# Substitutions in an antibody Fv against a Pacificispira spongiicola thioesterase

This site on the thioesterase from Pacificispira spongiicola posed a mixed chemical problem. Several acidic side chains and an arginine lay among leucines, isoleucines and aromatic rings, beside a stretch of accessible backbone. A binder had to cover the nonpolar surface while offering partners to the polar groups from which it displaced water.

Target sequence: MLPNDGDLSLPLSLACPIEWTDYNGHMNVAYYARAFDIASAAFLSSTESPAAPLTLLRSRIDYRREVLEGAELRFDIRILPSAPDSGPHLAIFMMARPENGAESYLAAVEQREFRRP

Starting Fv: VH: EVQLVQSGAEVKKPGESLKISCKGSGYTITDAYVGWVRQMPGKGLEWMGIIDLYDSDTRYSPSFQGQVTISADKSISTAYLQWSSLKASDTAMYYCARRDVFVPPNDFHIWGQGTMVTVSS VL: DIQMTQSPSTLSASVGDRVTITCRASQSISNYLAWYQQRPGKAPKLLIYKASRLQSGVPSRFSGSGSGTEFTLTISSLQPDDFATYYCQHYGSFNLVRTFGQGTKVEIK

Predicted starting complex, target first:
Amino acid sequence: MLPNDGDLSLPLSLACPIEWTDYNGHMNVAYYARAFDIASAAFLSSTESPAAPLTLLRSRIDYRREVLEGAELRFDIRILPSAPDSGPHLAIFMMARPENGAESYLAAVEQREFRRP
Amino acid sequence: EVQLVQSGAEVKKPGESLKISCKGSGYTITDAYVGWVRQMPGKGLEWMGIIDLYDSDTRYSPSFQGQVTISADKSISTAYLQWSSLKASDTAMYYCARRDVFVPPNDFHIWGQGTMVTVSS
Amino acid sequence: DIQMTQSPSTLSASVGDRVTITCRASQSISNYLAWYQQRPGKAPKLLIYKASRLQSGVPSRFSGSGSGTEFTLTISSLQPDDFATYYCQHYGSFNLVRTFGQGTKVEIK
């Protein structure tokens, strides 16, 4: 699954801190999941009511490329088709830009499914 | 603007327990690291440890391991530093500092005002 | 453990002087080094991170350089507000352990 021009770009920008990296300087897989949690929460806070919080039902992450310390992480969101009485189904695209200013790349993609209360 | 507000000065006796706090105020996000720093009177800065507010993962400097407890309550954006039994050598200024994960990348750029702890018999 | 050694321990200078403070690590820390300023009675303030990156709001007279084991903080033209104690700190350890140097006090001559 690849991002496209119809995806929603979040205003959120993260910087990969050294605490998120392993001894090779690569972002640990657990922090990919955490970065997706941050992006998901930011998107849902702008589109969903806090009075009826959603439950994360399912998540799948496709890891594509390493992320180095200091890389800027941006997120594009695609709302996928879902059942009328279910929560949203999202594709979240993690776009990384190296600290040296090299071109941004797709680091990982997460699909999330939620249940409404 | 994010600010860190620490609990007030403490005067204690050896053997007493103490828990001091460091609360984020203003617009804050819970995805941050909080570090604790000791400064004994007239001395330099000593890193004590760091806590990840997201999952409470905590790392201590070796010289502070087992001497203090660092904890957090992310629901109120607050980190804590705690002693079970104070010693006179714990007399110091204690600072908290915060590092977030947002652009631009940085290190500890937000500091509390400090909490003076005096331990004397 | 990584030990951080600053030199000099104390430095006397006049307004307008170029000031250089050195920090040495006991083993390589790449460029994961920060510089902090502490004025008397105040909390520390971040000046430089990643050896050479100026923190937002810090005057451009401050600069940092170095990598590996040798690092330098330079104040190109000392100002009255710059009389303070300066600390380096490494943060490039995988185990998240950080260590401050012992500090360099910059005093009025």
């Amino acid at each position: 699954m690849l991002p496209n021009d119809g995806d929603l770009s979040l205003p959120l920008s993260l910087a990969c801190p050294i605490e998120w990296t392993d001894y090779n300087g690569h972002m640990n897989v657990a922090y990919y999941a955490r970065a997706f949690d941050i992006a998901s929460a930011a998107f849902l806070s702008s589109t969903e009511s806090p009075a009826a919080p959603l439950t994360l039902l399912r998540s799948r992450i496709d890891y594509r490329r390493e992320v180095l310390e200091g890389a800027e992480l941006r997120f594009d969101i695609r709302i996928l088709p879902s059942a009328p009485d279910s929560g949203p189904h999202l594709a979240i695209f993690m776009m990384a830009r190296p600290e040296n200013g090299a071109e941004s790349y797709l680091a990982a993609v997460e699909q999330r499914e939620f249940r409404r209360p | 603007e994010v600010q860190l507000v620490q609990s007030g000065a403490e005067v204690k006796k050896p053997g007493e327990s103490l828990k001091i706090s460091c609360k984020g105020s203003g617009y804050t996000i819970t995805d941050a690291y909080v570090g604790w720093v000791r400064q004994m009177p007239g001395k330099g800065l000593e890193w004590m440890g760091i806590i990840d507010l997201y999952d409470s993962d905590t790392r201590y400097s070796p010289s502070f391991q087992g001497q203090v407890t660092i904890s957090a309550d992310k629901s109120i954006s607050t980190a804590y530093l705690q002693w079970s039994s104070l010693k006179a050598s714990d007399t110091a200024m204690y600072y908290c500092a915060r590092r977030d994960v947002f652009v631009p990348p940085n290190d500890f750029h937000i500091w509390g005002q400090g909490t003076m702890v005096t331990v004397s018999s | 453990d990584i030990q951080m050694t600053q030199s000099p321990s104390t430095l006397s200078a006049s307004v307008g002087d170029r000031v250089t403070i050195t920090c040495r690590a006991s083993q390589s820390i790449s460029n994961y080094l920060a510089w902090y300023q502490q004025r008397p009675g105040k909390a520390p303030k971040l000046l430089i991170y990643k050896a050479s990156r100026l923190q937002s709001g810090v005057p451009s007279r401050f600069s940092g350089s170095g990598s590996g084991t040798e690092f330098t903080l330079t104040i190109s033209s000392l100002q009255p507000d710059d009389f303070a104690t300066y600390y380096c700190q490494h943060y490039g350890s995988f185990n998240l352990v950080r260590t401050f140097g012992q500090g360099t006090k910059v005093e009025i001559k």

Positions were numbered sequentially along each chain, not by an antibody convention. Every structure described here, and every gain, loss or lack of change, was estimated by computation rather than measured.

## 1. VH 99 and VL 96

The first candidate changed R to L at position 99 of VH (CDR-H3) and L to S at position 96 of VL (CDR-L3). Both original residues met target E19, the arginine through a salt bridge and the leucine through packing.

It underperformed the starting design in silico and yielded no reliable binding pose. Removing both a countercharge and nonpolar cover probably left target E19 poorly accommodated.

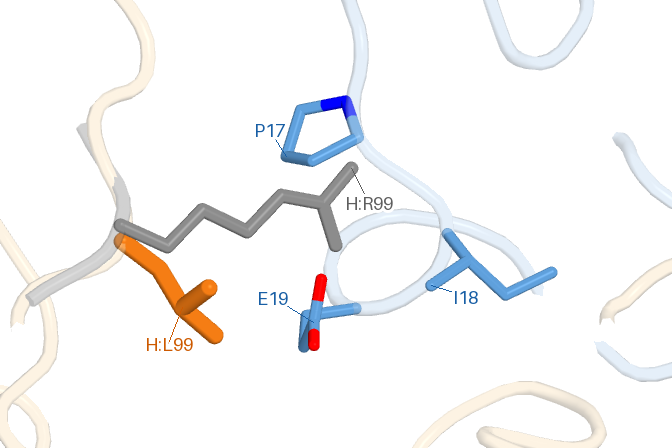
R to L at VH position 99 is shown near target P17, I18 and E19, with the old side chain gray, the new one orange and target residues blue. Each close-up shows one of several predicted models, with close polar atoms joined by dashes; the text goes by what most predictions agree on, which may be fewer bonds.

## 2. VH 31 and VH 33

In CDR-H1, the substitutions were D to L at position 31 and Y to K at position 33. VH D31 had formed a salt bridge with target R34 and touched I38, while VH Y33 had rested against target E19 and W20.

Predicted affinity fell sharply, and the Fv could not be placed with confidence. A flexible lysine may have been a poor replacement for a ring beside tryptophan, although the two effects were not separated.

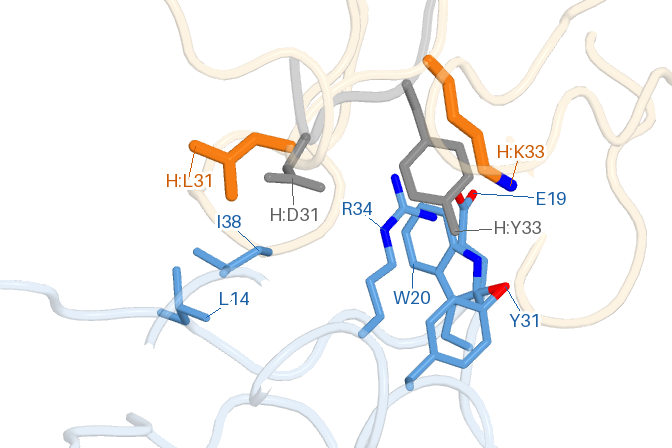
Y to K at VH position 33 and D to L at VH position 31 are shown with target residues including E19, W20, R34 and I38.

## 3. VH 50 and VH 52

This candidate changed I to P at position 50 and D to N at position 52, both in CDR-H2. VH I50 had only grazed target E19, whereas VH D52 had formed a salt bridge with target R34.

It came out far behind in the prediction, without a dependable pose. Asparagine lacks the charge that complements arginine, and proline removes a backbone hydrogen-bond donor, so either could have been responsible.

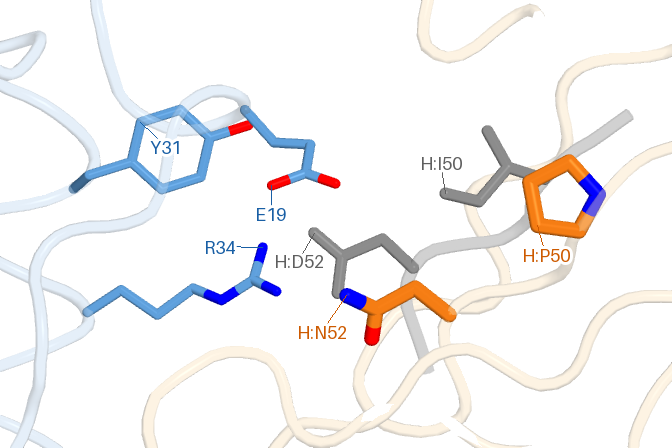
D to N at VH position 52 and I to P at VH position 50 are shown with target E19, Y31 and R34.

## 4. VH 54 and VL 32

Y to V at position 54 of VH (CDR-H2) was paired with Y to W at position 32 of VL (CDR-L1). VH Y54 had lain against target R34 and hydrogen-bonded to D37. VL Y32 had contacted target I18 and E69, hydrogen-bonding to the latter.

The modelled interaction got much weaker, and no trustworthy arrangement emerged. The larger indole may have fitted poorly between target I18 and E69, perhaps compounded by the loss of both hydroxyls.

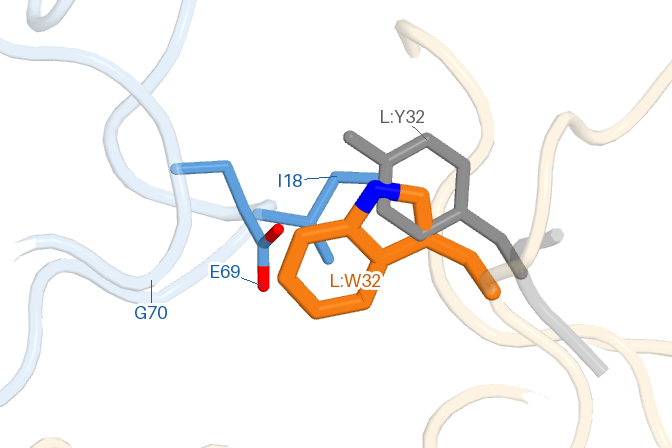
Y to W at VL position 32 is laid onto the earlier design's pose, beside target I18, E69 and G70.

## 5. VH 102 and VL 91

Next came F to S at position 102 of VH (CDR-H3) and Y to L at position 91 of VL (CDR-L3). The phenylalanine had covered target L12 and L14, and the tyrosine had leaned on target I18.

Predicted affinity was about unchanged, so the starting Fv remained the best design so far. VH S102 only brushed target S13 and A15, as VL L91 did target I18. Neither ring appeared essential.

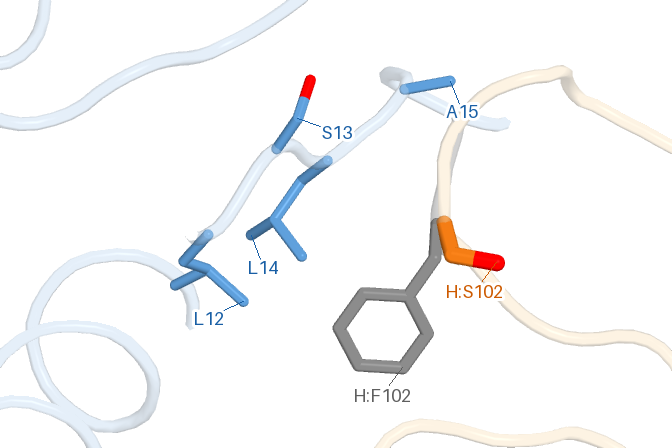
F to S at VH position 102 is shown with target L12, S13, L14 and A15.

## 6. VH 33 and VH 103

The substitutions were Y to F at position 33 and V to T at position 103 (CDR-H3). VH Y33 had contacted target E19 and W20. VH V103 had shared a backbone hydrogen bond with target S13 and nestled against S13, L14, A15 and E72.

The candidate underperformed by a wide margin in silico, and its pose was uncertain. Both substitutions nearly preserved shape, suggesting that removing one hydroxyl, adding another, or both had upset the polar balance.

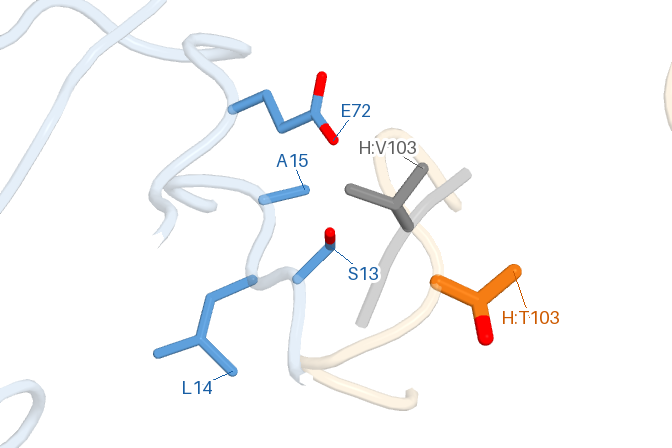
V to T at VH position 103 is laid onto the earlier design's pose, beside target S13, L14, A15 and E72.

## 7. VH 31 and VL 32

This candidate combined D to K at position 31 of VH with Y to F at position 32 of VL. The aspartate had paired with target R34 and touched I38. The tyrosine had packed against target I18 and E69, with a hydrogen bond to E69.

It finished roughly level in the prediction and was not kept. VH K31 still touched target I38, and VL F32 retained the ring's packing without the hydrogen bond. VH D55 gained a salt bridge with target R34, which may have offset the charge reversal.

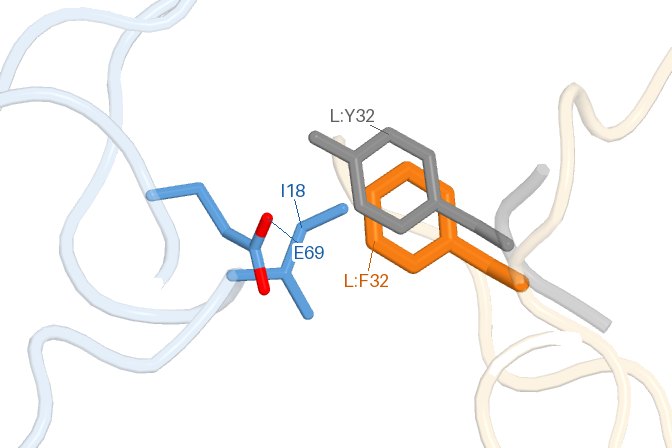
Y to F at VL position 32 is shown with target I18 and E69.

## 8. VH 106 and VH 107

Within CDR-H3, N to S at position 106 accompanied D to T at position 107. Neither original residue had contacted the target consistently.

The modelled interaction held about steady, and the pair was not carried forward. VH S106 skimmed target P17, and VH T107 made no lasting contact. Packing was lost between VH V101 and target P17, and between VH P105 and target A15, apparently at little cost.

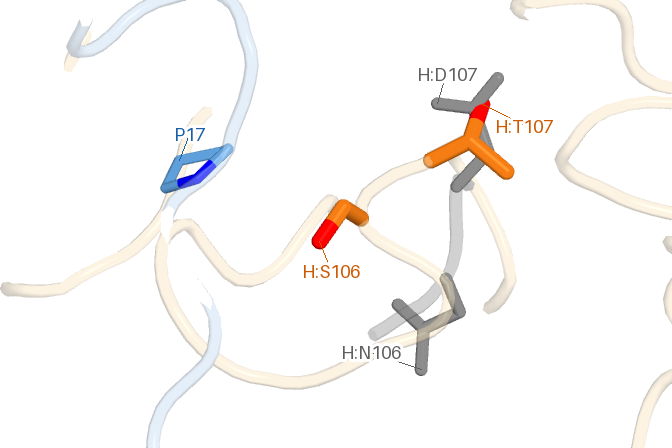
N to S at VH position 106 and D to T at VH position 107 are shown near target P17, with the old binder laid onto the new pose.

## 9. VH 54 and VH 102

Here VH received Y to D at position 54 and F to N at position 102. The tyrosine had engaged target R34 and D37, and the phenylalanine target L12 and L14.

Predicted affinity fell steeply, with no credible pose. Since a small polar residue had been tolerated at VH 102, the likelier cause was the new aspartate, which target D37 could have repelled.

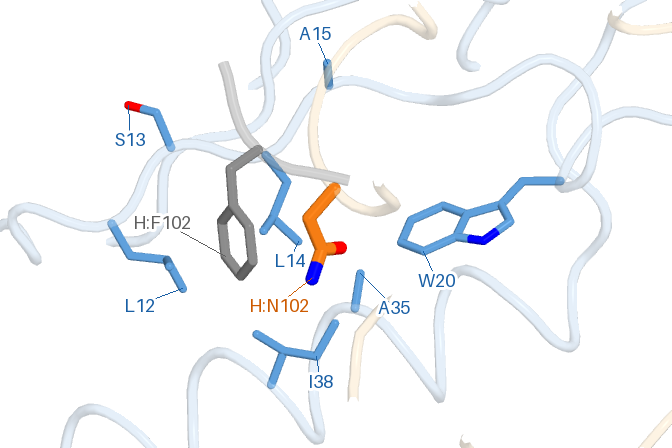
F to N at VH position 102 is laid onto the earlier design's pose, among target residues including L12, L14, W20 and I38.

## 10. VH 54 and VL 96

Y to G at position 54 of VH was tried with L to P at position 96 of VL. The tyrosine had packed along target R34 and hydrogen-bonded to D37, while the leucine had touched target E19.

The candidate came out behind in the prediction, and its placement was unresolved. Lost packing or altered loop shape could have explained this, since glycine loosens a backbone and proline constrains it.

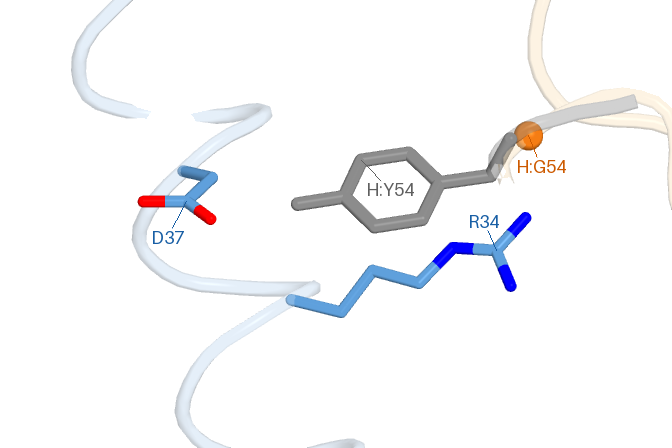
Y to G at VH position 54 is shown with target R34 and D37.

## 11. VH 103 and VL 30

This candidate changed V to A at position 103 of VH and S to N at position 30 of VL (CDR-L1). The valine had contacted target S13, L14, A15 and E72, with a backbone hydrogen bond to S13. The serine had no persistent target partner.

It outperformed the starting Fv in silico and became the best design so far, carrying both substitutions forward. VH A103 kept the backbone bond but packed only against target S13, and VL N30 made no stable contact. A smaller side chain may have eased the backbone pairing, but the contacts did not establish which substitution helped.

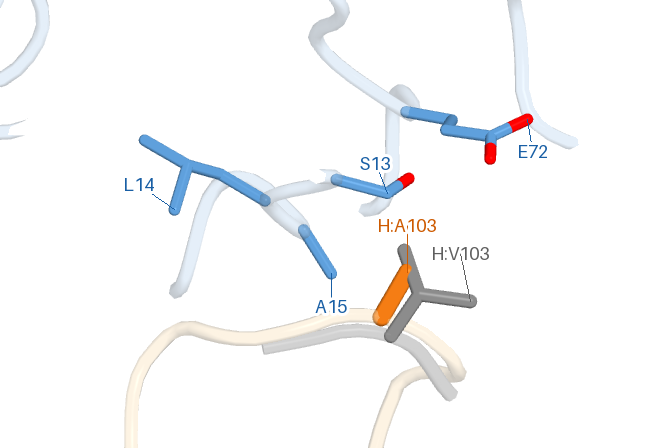
V to A at VH position 103 is shown with target S13, L14, A15 and E72.

## 12. VH 104 and VL 93

The next pair was P to T at position 104 of VH (CDR-H3) and S to G at position 93 of VL (CDR-L3). The proline had lightly touched target A15, and the serine had made no regular contact.

The modelled interaction got weaker than that of the best design so far. Neither new residue steadily engaged the target. VH F102 reached target I38, but VH D31 lost its packing there, VH Y54 lost its hydrogen bond to target D37, and VH V101 lost its backbone bond to target A15. Added loop flexibility may have disturbed these other contacts.

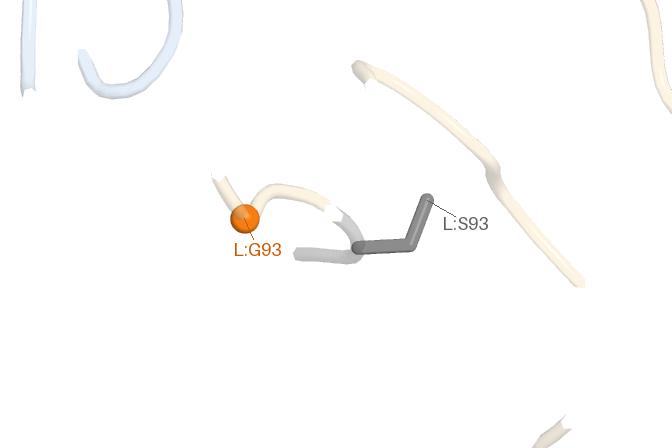
S to G at VL position 93 is shown, with no target residue near enough to be drawn.

## 13. VH 33 and VH 103

Y to F at position 33 was combined with A to T at position 103. In the best design so far, VH Y33 rested on target E19, and VH A103 met target S13 through packing and a backbone hydrogen bond.

Predicted affinity fell. VH F33 contacted target P17 and E19. VH T103 kept the backbone bond, added another hydrogen bond to target S13, and packed against S13, L14 and A15. These richer contacts did not explain the decline. As in candidate 6, the phenylalanine and threonine arrived together, so neither could be blamed alone.

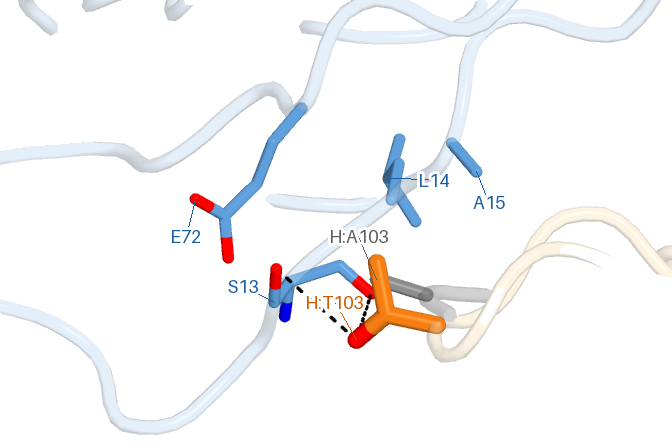
A to T at VH position 103 is shown with target S13, L14, A15 and E72.

## 14. VH 54 and VH 102

This candidate carried Y to I at position 54 and F to H at position 102. VH Y54 had contacted target R34 and hydrogen-bonded to D37, while VH F102 had covered target L12 and L14.

It performed about equally in silico and was not adopted. VH I54 still lay against target R34, and VH H102 only grazed target S13, L14 and A15. Target R34 gained packing from VH D31 and a salt bridge from VH D55, and VH R99 reached target P17. These additions may have compensated for the missing hydrogen bond.

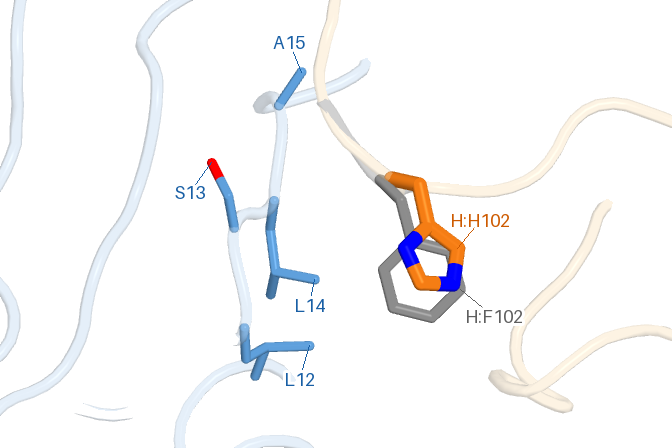
F to H at VH position 102 is shown with target L12, S13, L14 and A15.

## 15. VH 101 and VH 105

In CDR-H3, V to W at position 101 came with P to D at position 105. VH V101 had formed a backbone hydrogen bond with target A15 and packed against P17 and W20. VH P105 had rested on target A15.

The prediction put this candidate far behind. VH W101 touched target P17, E19 and W20 but lacked the backbone bond, and VH D105 had no steady partner. The bulky indole, the loss of proline's rigidity, or both may have shifted the loop out of alignment.

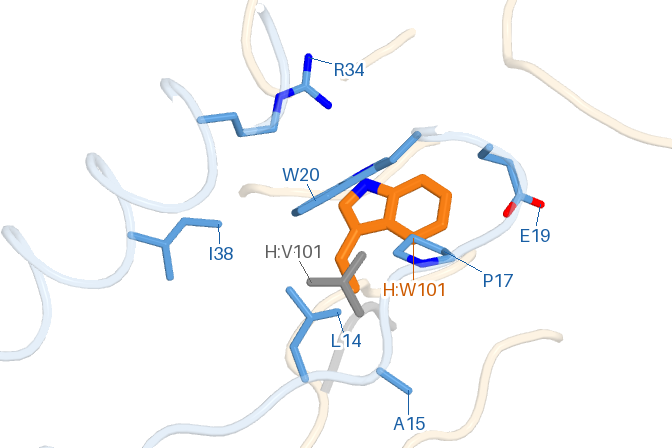
V to W at VH position 101 is shown with target residues including A15, P17, E19 and W20.

## 16. VH 31 and VH 102

The substitutions were D to I at position 31 and F to Y at position 102. In the best design so far, VH D31 touched target I38 without a salt bridge to R34, and VH F102 covered target L12 and L14.

Predicted affinity rose, and both were kept. VH I31 and VH Y102 retained those packing partners, while VH D55 gained a salt bridge with target R34. Isoleucine plausibly suited nonpolar target I38 better than aspartate did, although the tyrosine could also have contributed. Leucine at VH 31 had been part of a large loss in candidate 2, perhaps because of the accompanying lysine.

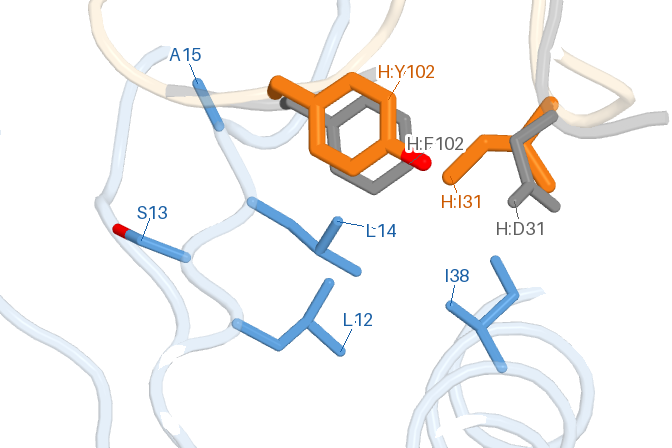
F to Y at VH position 102 and D to I at VH position 31 are shown with target L12, S13, L14, A15 and I38.

## The resulting design and the target's preferences

Candidate 16 was the best overall, with a confidently modelled interface, and came out far ahead of the starting Fv in the prediction. It differed from the start by VH I31, VH Y102, VH A103 and VL N30.

Final Fv: VH: EVQLVQSGAEVKKPGESLKISCKGSGYTITIAYVGWVRQMPGKGLEWMGIIDLYDSDTRYSPSFQGQVTISADKSISTAYLQWSSLKASDTAMYYCARRDVYAPPNDFHIWGQGTMVTVSS VL: DIQMTQSPSTLSASVGDRVTITCRASQSINNYLAWYQQRPGKAPKLLIYKASRLQSGVPSRFSGSGSGTEFTLTISSLQPDDFATYYCQHYGSFNLVRTFGQGTKVEIK

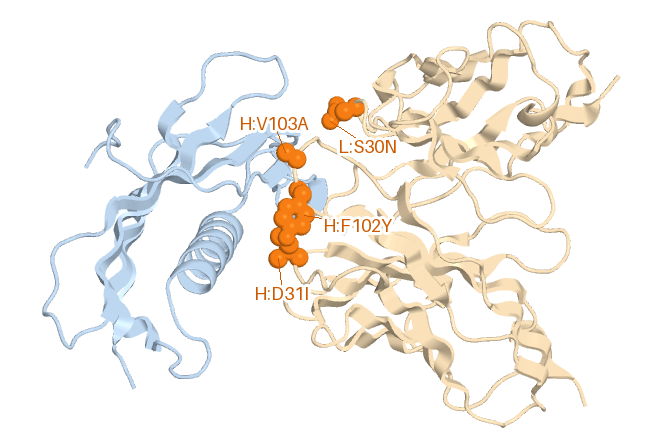
The whole final complex is shown with the target pale blue, the binder pale orange and the side chains that differ from the start as orange spheres.

The predictions favored a CDR-H3 that paired its backbone with target S13 and A15, using compact residues at VH 101 and 103 and prolines at VH 104 and 105. Complementary charges surrounded it: VH R99 and VL R98 for target E19, VH D52 and D55 for target R34, and VL K50 and R53 for the acidic patch of target E69 and E99. Of these charges, only VH R99 and D52 were tested.

The favored design also placed tyrosine at VH 33 against target E19 and W20, a nonpolar side chain at VH 31 against target I38, and a ring at VH 102 over target L12 and L14, though VH 31 and 102 tolerated polar residues. Tyrosine or isoleucine served at VH 54, and tyrosine or phenylalanine at VL 32.

The predictions disfavored candidates that removed the charge at VH 52 or 99, replaced VH Y33 or VL L96, put aspartate, glycine or valine at VH 54, introduced threonine at VH 103 or tryptophan at VH 101 or VL 32, or removed a CDR-H3 proline. Because substitutions came in pairs, each single-position preference remained an inference.